# Shaping a Nanobody Interface Against ParE

The target is the bacterial plasmid stabilization protein ParE.

Target sequence: MTAYGLSLAAEDDLRGIWRYTYDTWGAEQADKYFDQIEACCDAVGAGRARYKSFSALPDGVQIHRCERHYIVWLVGERPIIIAILHERMDFVQRLKDRF

Starting nanobody: QVQLVESGGGLVQAGGSLRLSCAASGRTLLFNAMGWFRQAQGKEREFVATIRLSDGSTYYTNSVKGRFTISRDDATNTVYLQMNSLKPEDTAIYYCAALVGNDDLDVTNIKNFAYWGQGTQVTVSS

Predicted starting complex, target first:
């Protein structure tokens, strides 16, 4: 049992990120970028990620910027990552159906 | 690192059966499909059977439908190909492959598969 959970939607986000990076820059860059994302997820699970809360988001939701993406999770004894969204996305709109 | 390891190949008489296994390790969370492609001597590698991991849907090339069955064991990240009623025309190197992406990629298109095993030889004698 990892120190954090991933929602099904967050898993899809990860697959999409890998595929986009692979199609654009190849397998080596996709794997390298994914190592960075995994390290950020580990930090969230360990309680070591720098985080913010936005007034537009429900209580109990925190975010952390990891490279070119935001990692979004539900706070708790085992955080649940519910989204990993590109920094240019409107994450308030994209998060509507994930709570 | 992702690794795909095939096993179960060998020599079998026509009409016989073999079961291929492909054990996946590493970043398998990323996989949306796994399956099998084969390459007979002097021919290009071709689609045989794949399974979409998101919903369990299976896909077969016409020449194996009804004879081959693809299945998975999520607990061990292993995909199987049960090959029944084998014919000499099934002789080939069988490769396990994995697709990373979302459900809108064609799981029968060899170009969409990012990771590959080393292959296992299947030889069907008359």
């Amino acid at each position: 049992m990892t120190a954090y959970g991933l929602s099904l939607a967050a898993e899809d986000d990860l697959r999409g990120i890998w595929r986009y990076t692979y199609d654009t820059w190849g397998a080596e860059q996709a794997d390298k970028y994914f190592d960075q994302i995994e390290a950020c997820c580990d930090a969230v699970g360990a309680g070591r990620a720098r985080y913010k809360s936005f007034s537009a988001l429900p209580d109990g939701v925190q975010i952390h910027r990891c490279e070119r993406h935001y990692i979004v999770w539900l706070v708790g004894e085992r955080p649940i990552i519910i989204a990993i969204l590109h920094e240019r996305m409107d994450f308030v709109q994209r998060l509507k159906d994930r709570f | 690192q992702v690794q795909l390891v095939e096993s179960g190949g060998g020599l079998v008489q026509a009409g016989g059966s073999l079961r291929l296994s492909c054990a996946a390790s590493g970043r398998t969370l990323l996989f949306n499909a796994m399956g099998w492609f084969r390459q007979a001597q002097g021919k290009e590698r071709e689609f045989v059977a794949t399974i979409r991991l998101s919903d369990g849907s299976t896909y077969y090339t016409n020449s194996v439908k009804g004879r081959f069955t693809i299945s998975r064991d999520d607990a061990t990240n292993t995909v199987y190909l049960q090959m029944n009623s084998l014919k000499p025309e099934d002789t080939a190197i069988y490769y396990c492959a994995a697709l990373v992406g979302n459900d809108d990629l064609d799981v029968t298109n060899i170009k969409n598969f990012a990771y590959w095993g080393q292959g296992t030889q299947v030889t069907v004698s008359s």

The site is mostly helical. ParE presents nonpolar and aromatic side chains (Leu14, Trp18, Tyr22, Phe34), basic ones (Arg15, Arg19) and acidic ones (Glu11, Asp31, Asp35, Glu38). The nanobody meets them through its CDR1 and CDR3 loops.

All structures and binding effects described here are computed, not measured. Numbering runs sequentially along each chain rather than following an antibody scheme, and mutations always refer to the binder. The starting design is the initial running best.

## 1. L105S/Y115F

In CDR3, Leu105 packs against ParE Arg19, while Tyr115 rests on ParE Trp18 and hydrogen-bonds to its Asp31. The pair of mutations is predicted to be neutral and is not kept. Ser105 has no stable contact, and Phe115 retains only the ring packing, suggesting that the lost interactions contribute little.

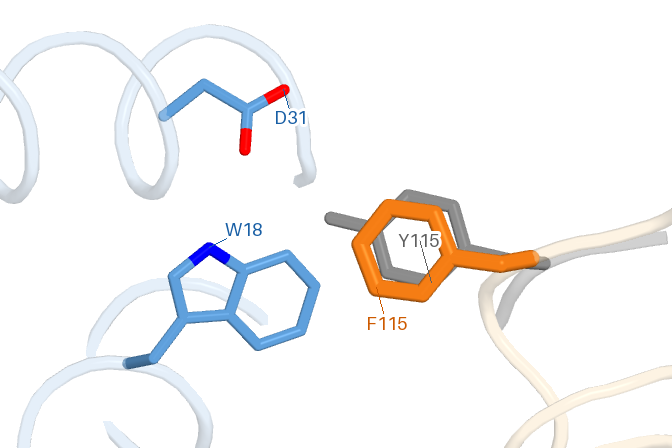
Y115F beside ParE Trp18 and Asp31, with the old side chain gray, the new one orange and target residues blue. Each close-up shows one of several predicted models, with close polar atoms joined by dashes; the text goes by what most predictions agree on, which may be fewer bonds.

## 2. R27Q/A114W

CDR1 Arg27 forms salt bridges with ParE Asp31, Asp35 and Glu38, while CDR3 Ala114 sits against the target's Trp18 and Tyr22. Predicted affinity decreases sharply, and no reliable binding geometry emerges. Glutamine lacks the charge to complement the acidic patch, and tryptophan may be too bulky at 114; either could be responsible.

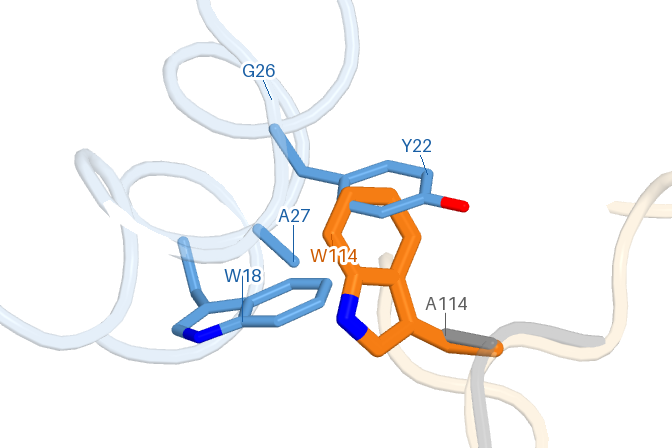
A114W, laid onto the earlier design's pose, near ParE Trp18 and Tyr22.

## 3. L30I/N102Y/N112D

CDR1 Leu30 nestles among ParE Leu14, Arg15, Trp18 and Phe34. In CDR3, Asn102 has no lasting contact, and Asn112 makes a backbone hydrogen bond with ParE Arg19. The calculation disfavors this candidate and cannot place it confidently. Isoleucine branches closer to the backbone than leucine and may fit poorly, though its effect is not isolated.

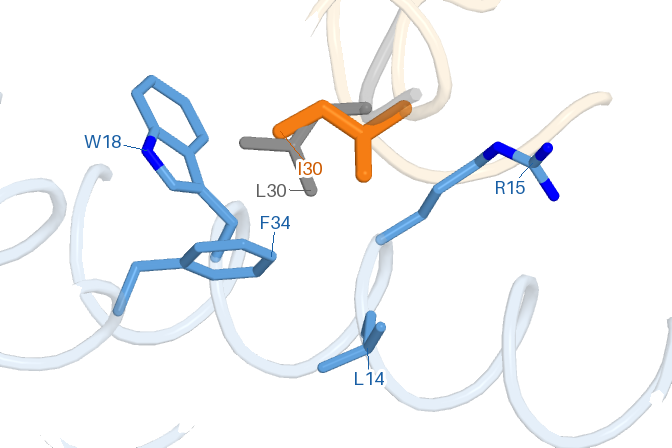
L30I among ParE Leu14, Arg15, Trp18 and Phe34.

## 4. L30P/L105E/A114V

Binder Leu30 and Ala114 both touch ParE Trp18, and Leu105 lies against its Arg19. The modelled interface deteriorates severely, leaving the pose uncertain. Proline restricts the backbone and may distort CDR1, but the other mutations could also contribute.

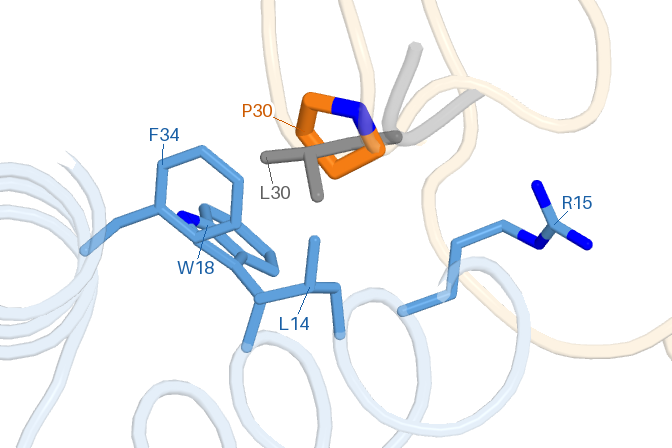
L30P with ParE Leu14, Arg15, Trp18 and Phe34.

## 5. L29Y/K111G

CDR1 Leu29 packs against ParE Glu11 and makes a backbone hydrogen bond with its Arg15; CDR3 Lys111 has no regular partner. Predicted affinity increases, and this candidate becomes the running best.

Tyr29 preserves the backbone bond, packs against ParE Leu14 and hydrogen-bonds to its Glu38, which binder Arg27 now packs against too. Gly111 only grazes the target's Arg19. A ring tipped with a hydroxyl plausibly suits this mixed nonpolar and acidic surface, although the two mutations share the credit.

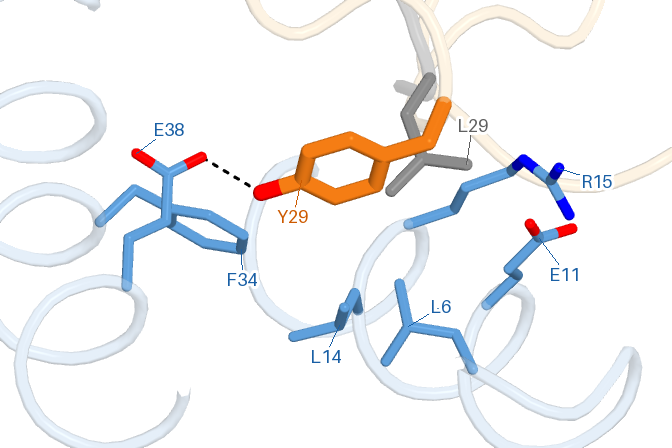
L29Y near ParE Glu11, Leu14, Arg15 and Glu38.

## 6. Y29Q/N112V/Y115H

Binder Tyr29 reaches ParE Leu14 and Glu38, Asn112 bonds through backbone to ParE Arg19, and Tyr115 hydrogen-bonds to the target's Trp18 and Asp31. Together, these mutations are expected to hurt. Gln29 keeps only its backbone bond, Val112 preserves its own, and His115 packs without hydrogen bonding. Binder Leu30 also slips off ParE Trp18, so looser CDR1 packing is a likely cause.

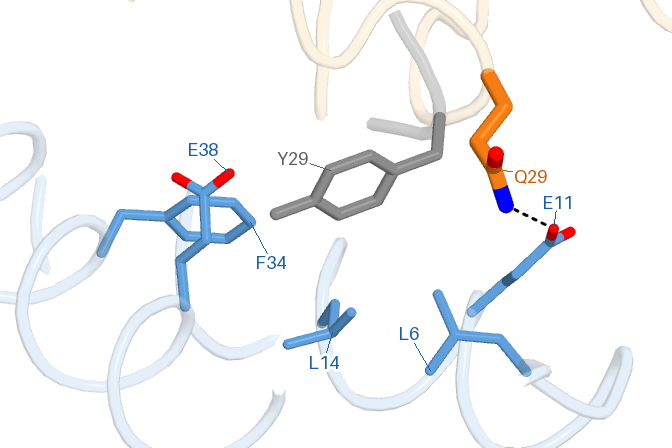
Y29Q near ParE Leu14, Phe34 and Glu38.

## 7. L30N/N112D/Y115W

Binder Leu30 and Tyr115 pack against ParE Trp18, while Asn112 engages its Arg19. This combination is predicted to be strongly deleterious, and its placement is unresolved. Asparagine approaches leucine in size, but burying its polar amide among nonpolar groups is probably costly. The CDR3 mutations may add to the loss.

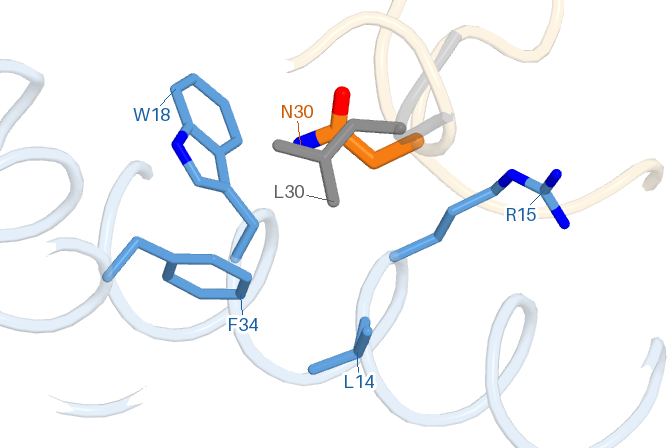
L30N, laid onto the earlier design's pose, among ParE Leu14, Arg15, Trp18 and Phe34.

## 8. Y29M/L105T

Binder Tyr29 links ParE Leu14 and Glu38, and Leu105 touches the target's Arg19. Predicted affinity drops steeply, with no dependable pose. Since losing Leu105 was tolerated in candidate 1, suspicion falls on Met29, which offers neither ring nor hydroxyl.

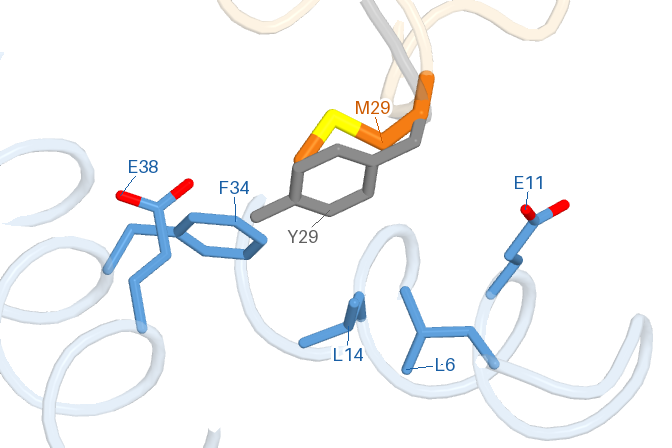
Y29M near ParE Leu14, Phe34 and Glu38.

## 9. Y29L/L30F/F31L

In CDR1, Tyr29 bonds to ParE Glu38, Leu30 packs between its Trp18 and Phe34, and Phe31 brushes its Arg15. The calculation strongly disfavors the candidate. Leu29 returns to ParE Glu11 and loses the Glu38 bond, Phe30 misses ParE Trp18, and Leu31 has no persistent contact. Reversing L29Y probably explains only part of so large a loss; a ring may also fit badly at 30.

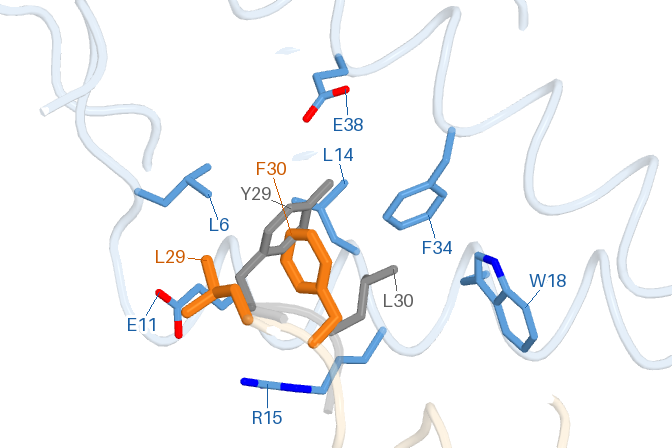
L30F and Y29L near ParE Glu11, Leu14, Trp18, Phe34 and Glu38.

## 10. N32Y/G101T/A114V

CDR1 Asn32 has no stable contact, CDR3 Gly101 skims ParE Arg15 and Arg19, and Ala114 meets the target's Trp18 and Tyr22. The modelled interface improves, and all three mutations join the running best.

Val114 keeps the same aromatic partners, perhaps filling the space better, while Tyr32 and Thr101 barely reach the target. Binder Tyr29, Val100 and Asn102 gain packing on ParE Glu38, Arg15 and Gly16, respectively, as Leu105 leaves its Arg19. The loops may be settling more closely. A114V also appeared in candidate 4, showing how a combination can hide a tolerated mutation.

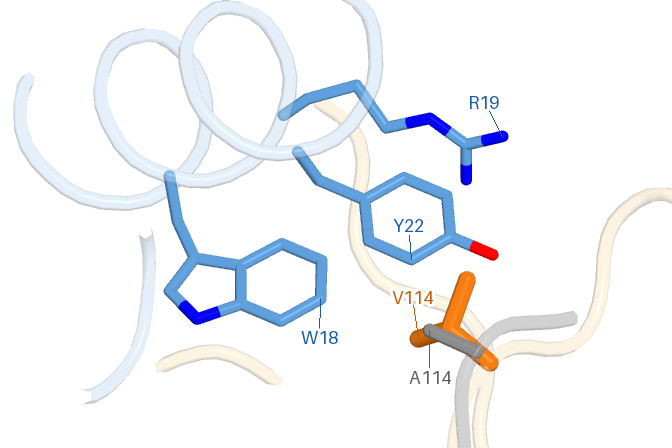
A114V beside ParE Trp18, Arg19 and Tyr22.

## 11. L30M/N102S

Binder Leu30 occupies the hollow by ParE Trp18 and Phe34, and Asn102 lies against the target's Gly16. These mutations are expected to hurt considerably, and the complex cannot be modelled with confidence. Flexible methionine may not reproduce leucine's fit, and serine may be too short at 102.

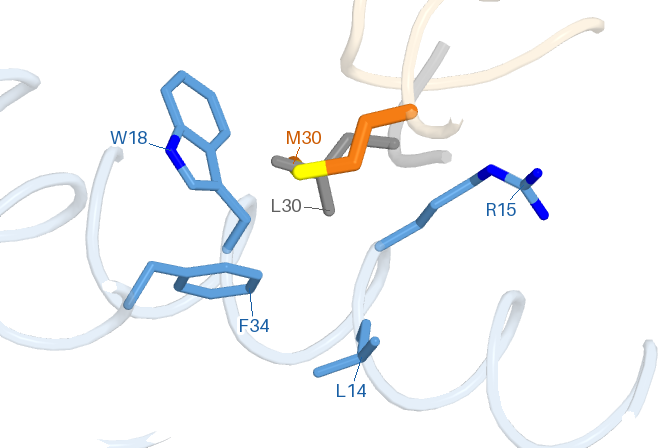
L30M among ParE Leu14, Arg15, Trp18 and Phe34.

## 12. V100P/V114L

CDR3 Val100 packs against ParE Arg15 and Trp18 and makes a backbone hydrogen bond with its Arg19; Val114 touches the target's Trp18 and Tyr22. The modelled interface deteriorates markedly. Leu114 keeps its partners, but Pro100 barely reaches ParE Trp18, and both binder positions 100 and 112 lose their bonds to ParE Arg19. Proline probably bends CDR3 out of register.

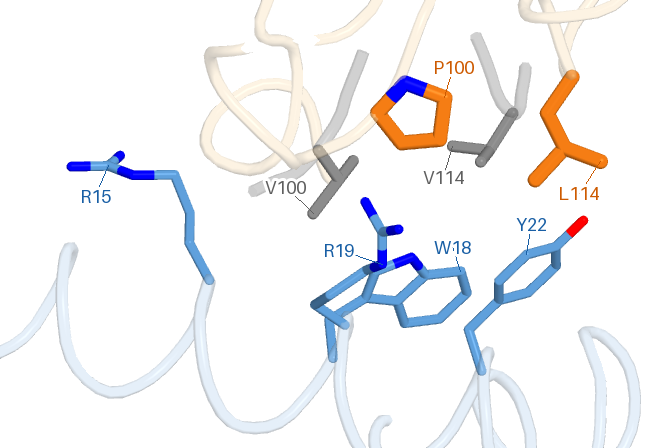
V114L and V100P near ParE Arg15, Trp18, Arg19 and Tyr22.

## 13. R27G/Y29D

Binder Arg27 pairs with the target's acidic patch, and Tyr29 bonds to ParE Glu38 while packing on its Leu6 and Leu14. A large decrease in affinity is predicted, without a trustworthy pose. Glycine cannot form salt bridges, and aspartate likely adds repulsion near the target's carboxylates.

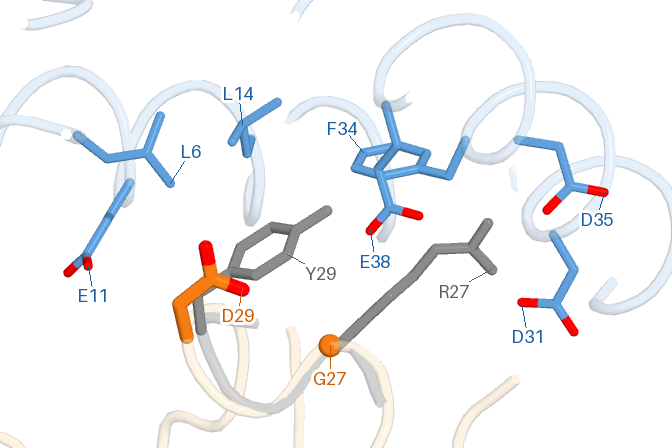
Y29D and R27G, laid onto the earlier design's pose, near ParE Asp31, Asp35 and Glu38.

## 14. F31L/L53S/D103G

CDR1 Phe31 grazes ParE Arg15, while CDR2 Leu53 and CDR3 Asp103 have no regular target contact. The calculation favors this candidate, which becomes the running best. The new side chains add no contacts. Elsewhere, binder Tyr29 gains packing on ParE Phe34, while Arg27 and Tyr115 lose hydrogen bonds to the target's Asp31 backbone and Trp18, respectively. These shifts do not clearly explain the gain.

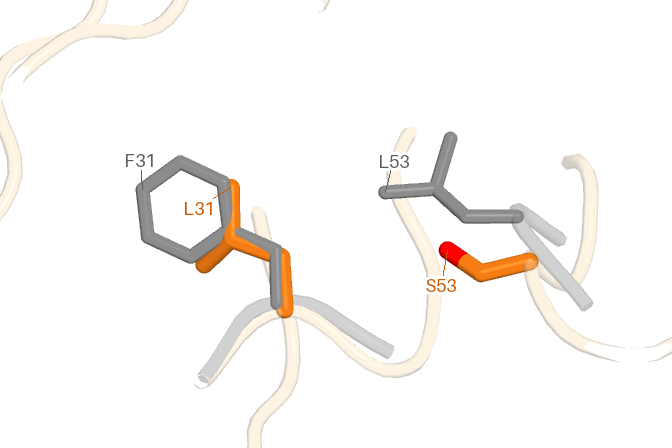
F31L and L53S, with no target residue close enough to be drawn.

## 15. V107P/I110P/F113Y

Val107, Ile110 and Phe113 lie in CDR3 without lasting target contacts. Predicted affinity is essentially unchanged, so the running best stands. The replacements also stay clear of ParE, although binder Gln1 gains a backbone bond with its Asp31. Proline seems acceptable in this noncontacting stretch.

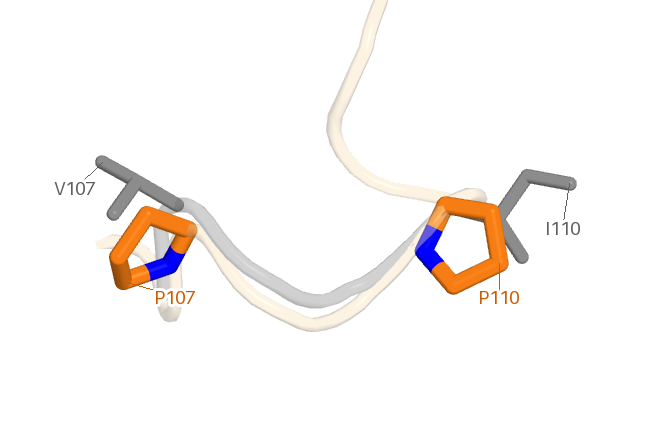
V107P and I110P, with no target residue near enough to be shown.

## 16. N102Y/N112T

Binder Asn102 packs against ParE Asp12 and Gly16, and Asn112 makes its backbone bond with the target's Arg19. The pair is predicted to be highly deleterious. Tyr102 exchanges ParE Asp12 for Arg19, while Thr112 keeps the bond. The ring may crowd the helix near Gly16, or threonine may strain the loop, but the contacts alone do not account for the size of the loss.

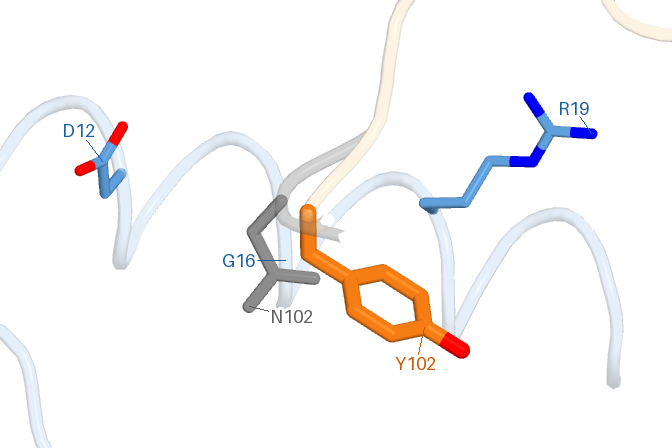
N102Y beside ParE Asp12, Gly16 and Arg19.

## 17. N109S/F113Y/Y115S

CDR3 Asn109 and Phe113 have no stable partners, whereas Tyr115 rests on ParE Trp18. The calculation shows little difference, and the mutations are not kept. Ser109 and Ser115 make no lasting contact, and Tyr113 just brushes ParE Tyr22. The ring at 115 appears dispensable in this setting.

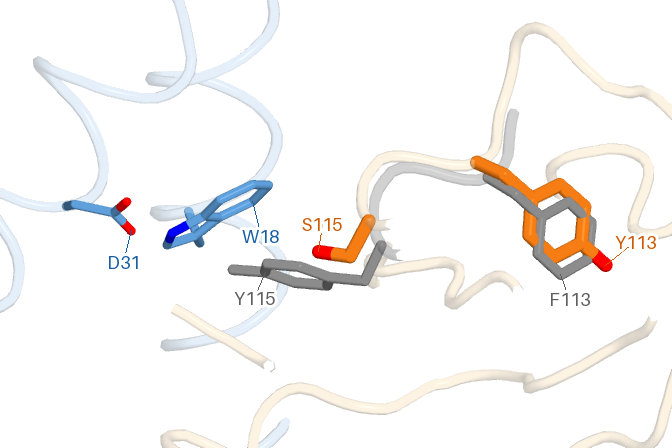
Y115S and F113Y near ParE Trp18 and Asp31.

## 18. Y29R/L30D

Binder Tyr29 spans ParE Leu6, Glu11, Leu14, Phe34 and Glu38, while Leu30 packs against the target's Arg15, Trp18 and Phe34. Predicted affinity falls sharply, and the pose is undetermined. Although opposite charges lie nearby, they probably cannot repay the lost nonpolar packing and the cost of burying aspartate.

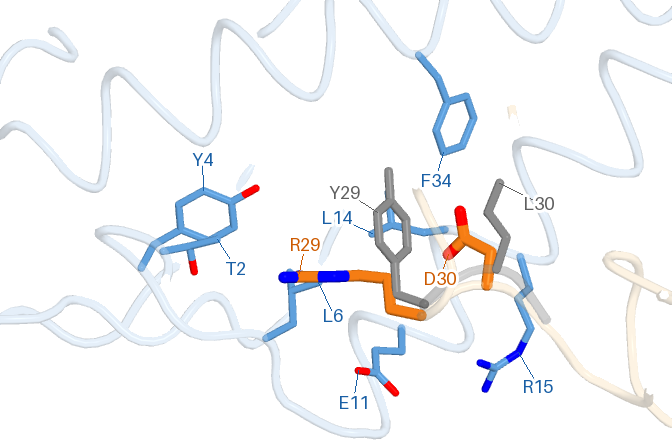
Y29R and L30D, laid onto the earlier design's pose, near ParE Glu11, Leu14, Arg15 and Phe34.

## The resulting design

The overall best is candidate 14, carrying L29Y/F31L/N32Y/L53S/G101T/D103G/K111G/A114V. It is predicted to bind far better than the starting nanobody, and its interface is modelled with confidence.

Final sequence: QVQLVESGGGLVQAGGSLRLSCAASGRTYLLYAMGWFRQAQGKEREFVATIRSSDGSTYYTNSVKGRFTISRDDATNTVYLQMNSLKPEDTAIYYCAALVTNGDLDVTNIGNFVYWGQGTQVTVSS

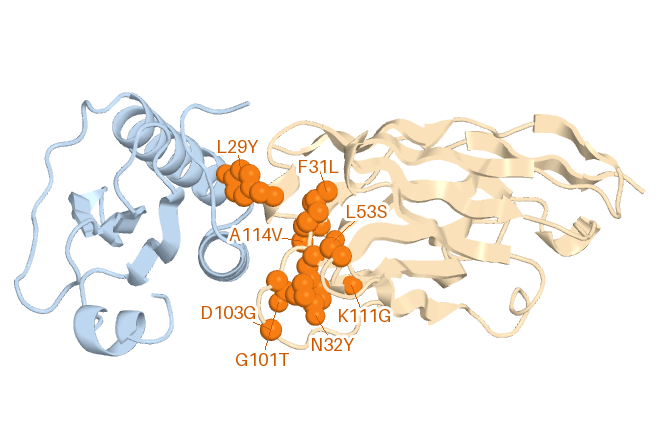
The final complex, with ParE pale blue, the binder pale orange and side chains that differ from the start as orange spheres.

## What ParE asks of a binder

Because the mutations came in groups, these preferences are inferences. In CDR1, the predictions favor arginine at 27 facing ParE Asp31, Asp35 and Glu38, and tyrosine at 29, combining nonpolar packing with a hydrogen bond to ParE Glu38. They favor leucine at 30 against the target's Trp18 and Phe34: every candidate replacing it is disfavored, even with isoleucine or methionine.

In CDR3, they favor valine at 100, asparagine at 102 against ParE Asp12 and Gly16, and a compact nonpolar residue such as valine at 114 against ParE Trp18 and Tyr22. Val100 and Asn112 should keep their backbone bonds with the target's Arg19. Binder positions 105, 107, 109, 110, 113 and 115 appear more forgiving.

The predictions argue against removing the charge at 27, placing polar or charged groups at 30, losing the tyrosine at 29, adding much bulk at 102 or 114, and introducing proline where a loop grips the target.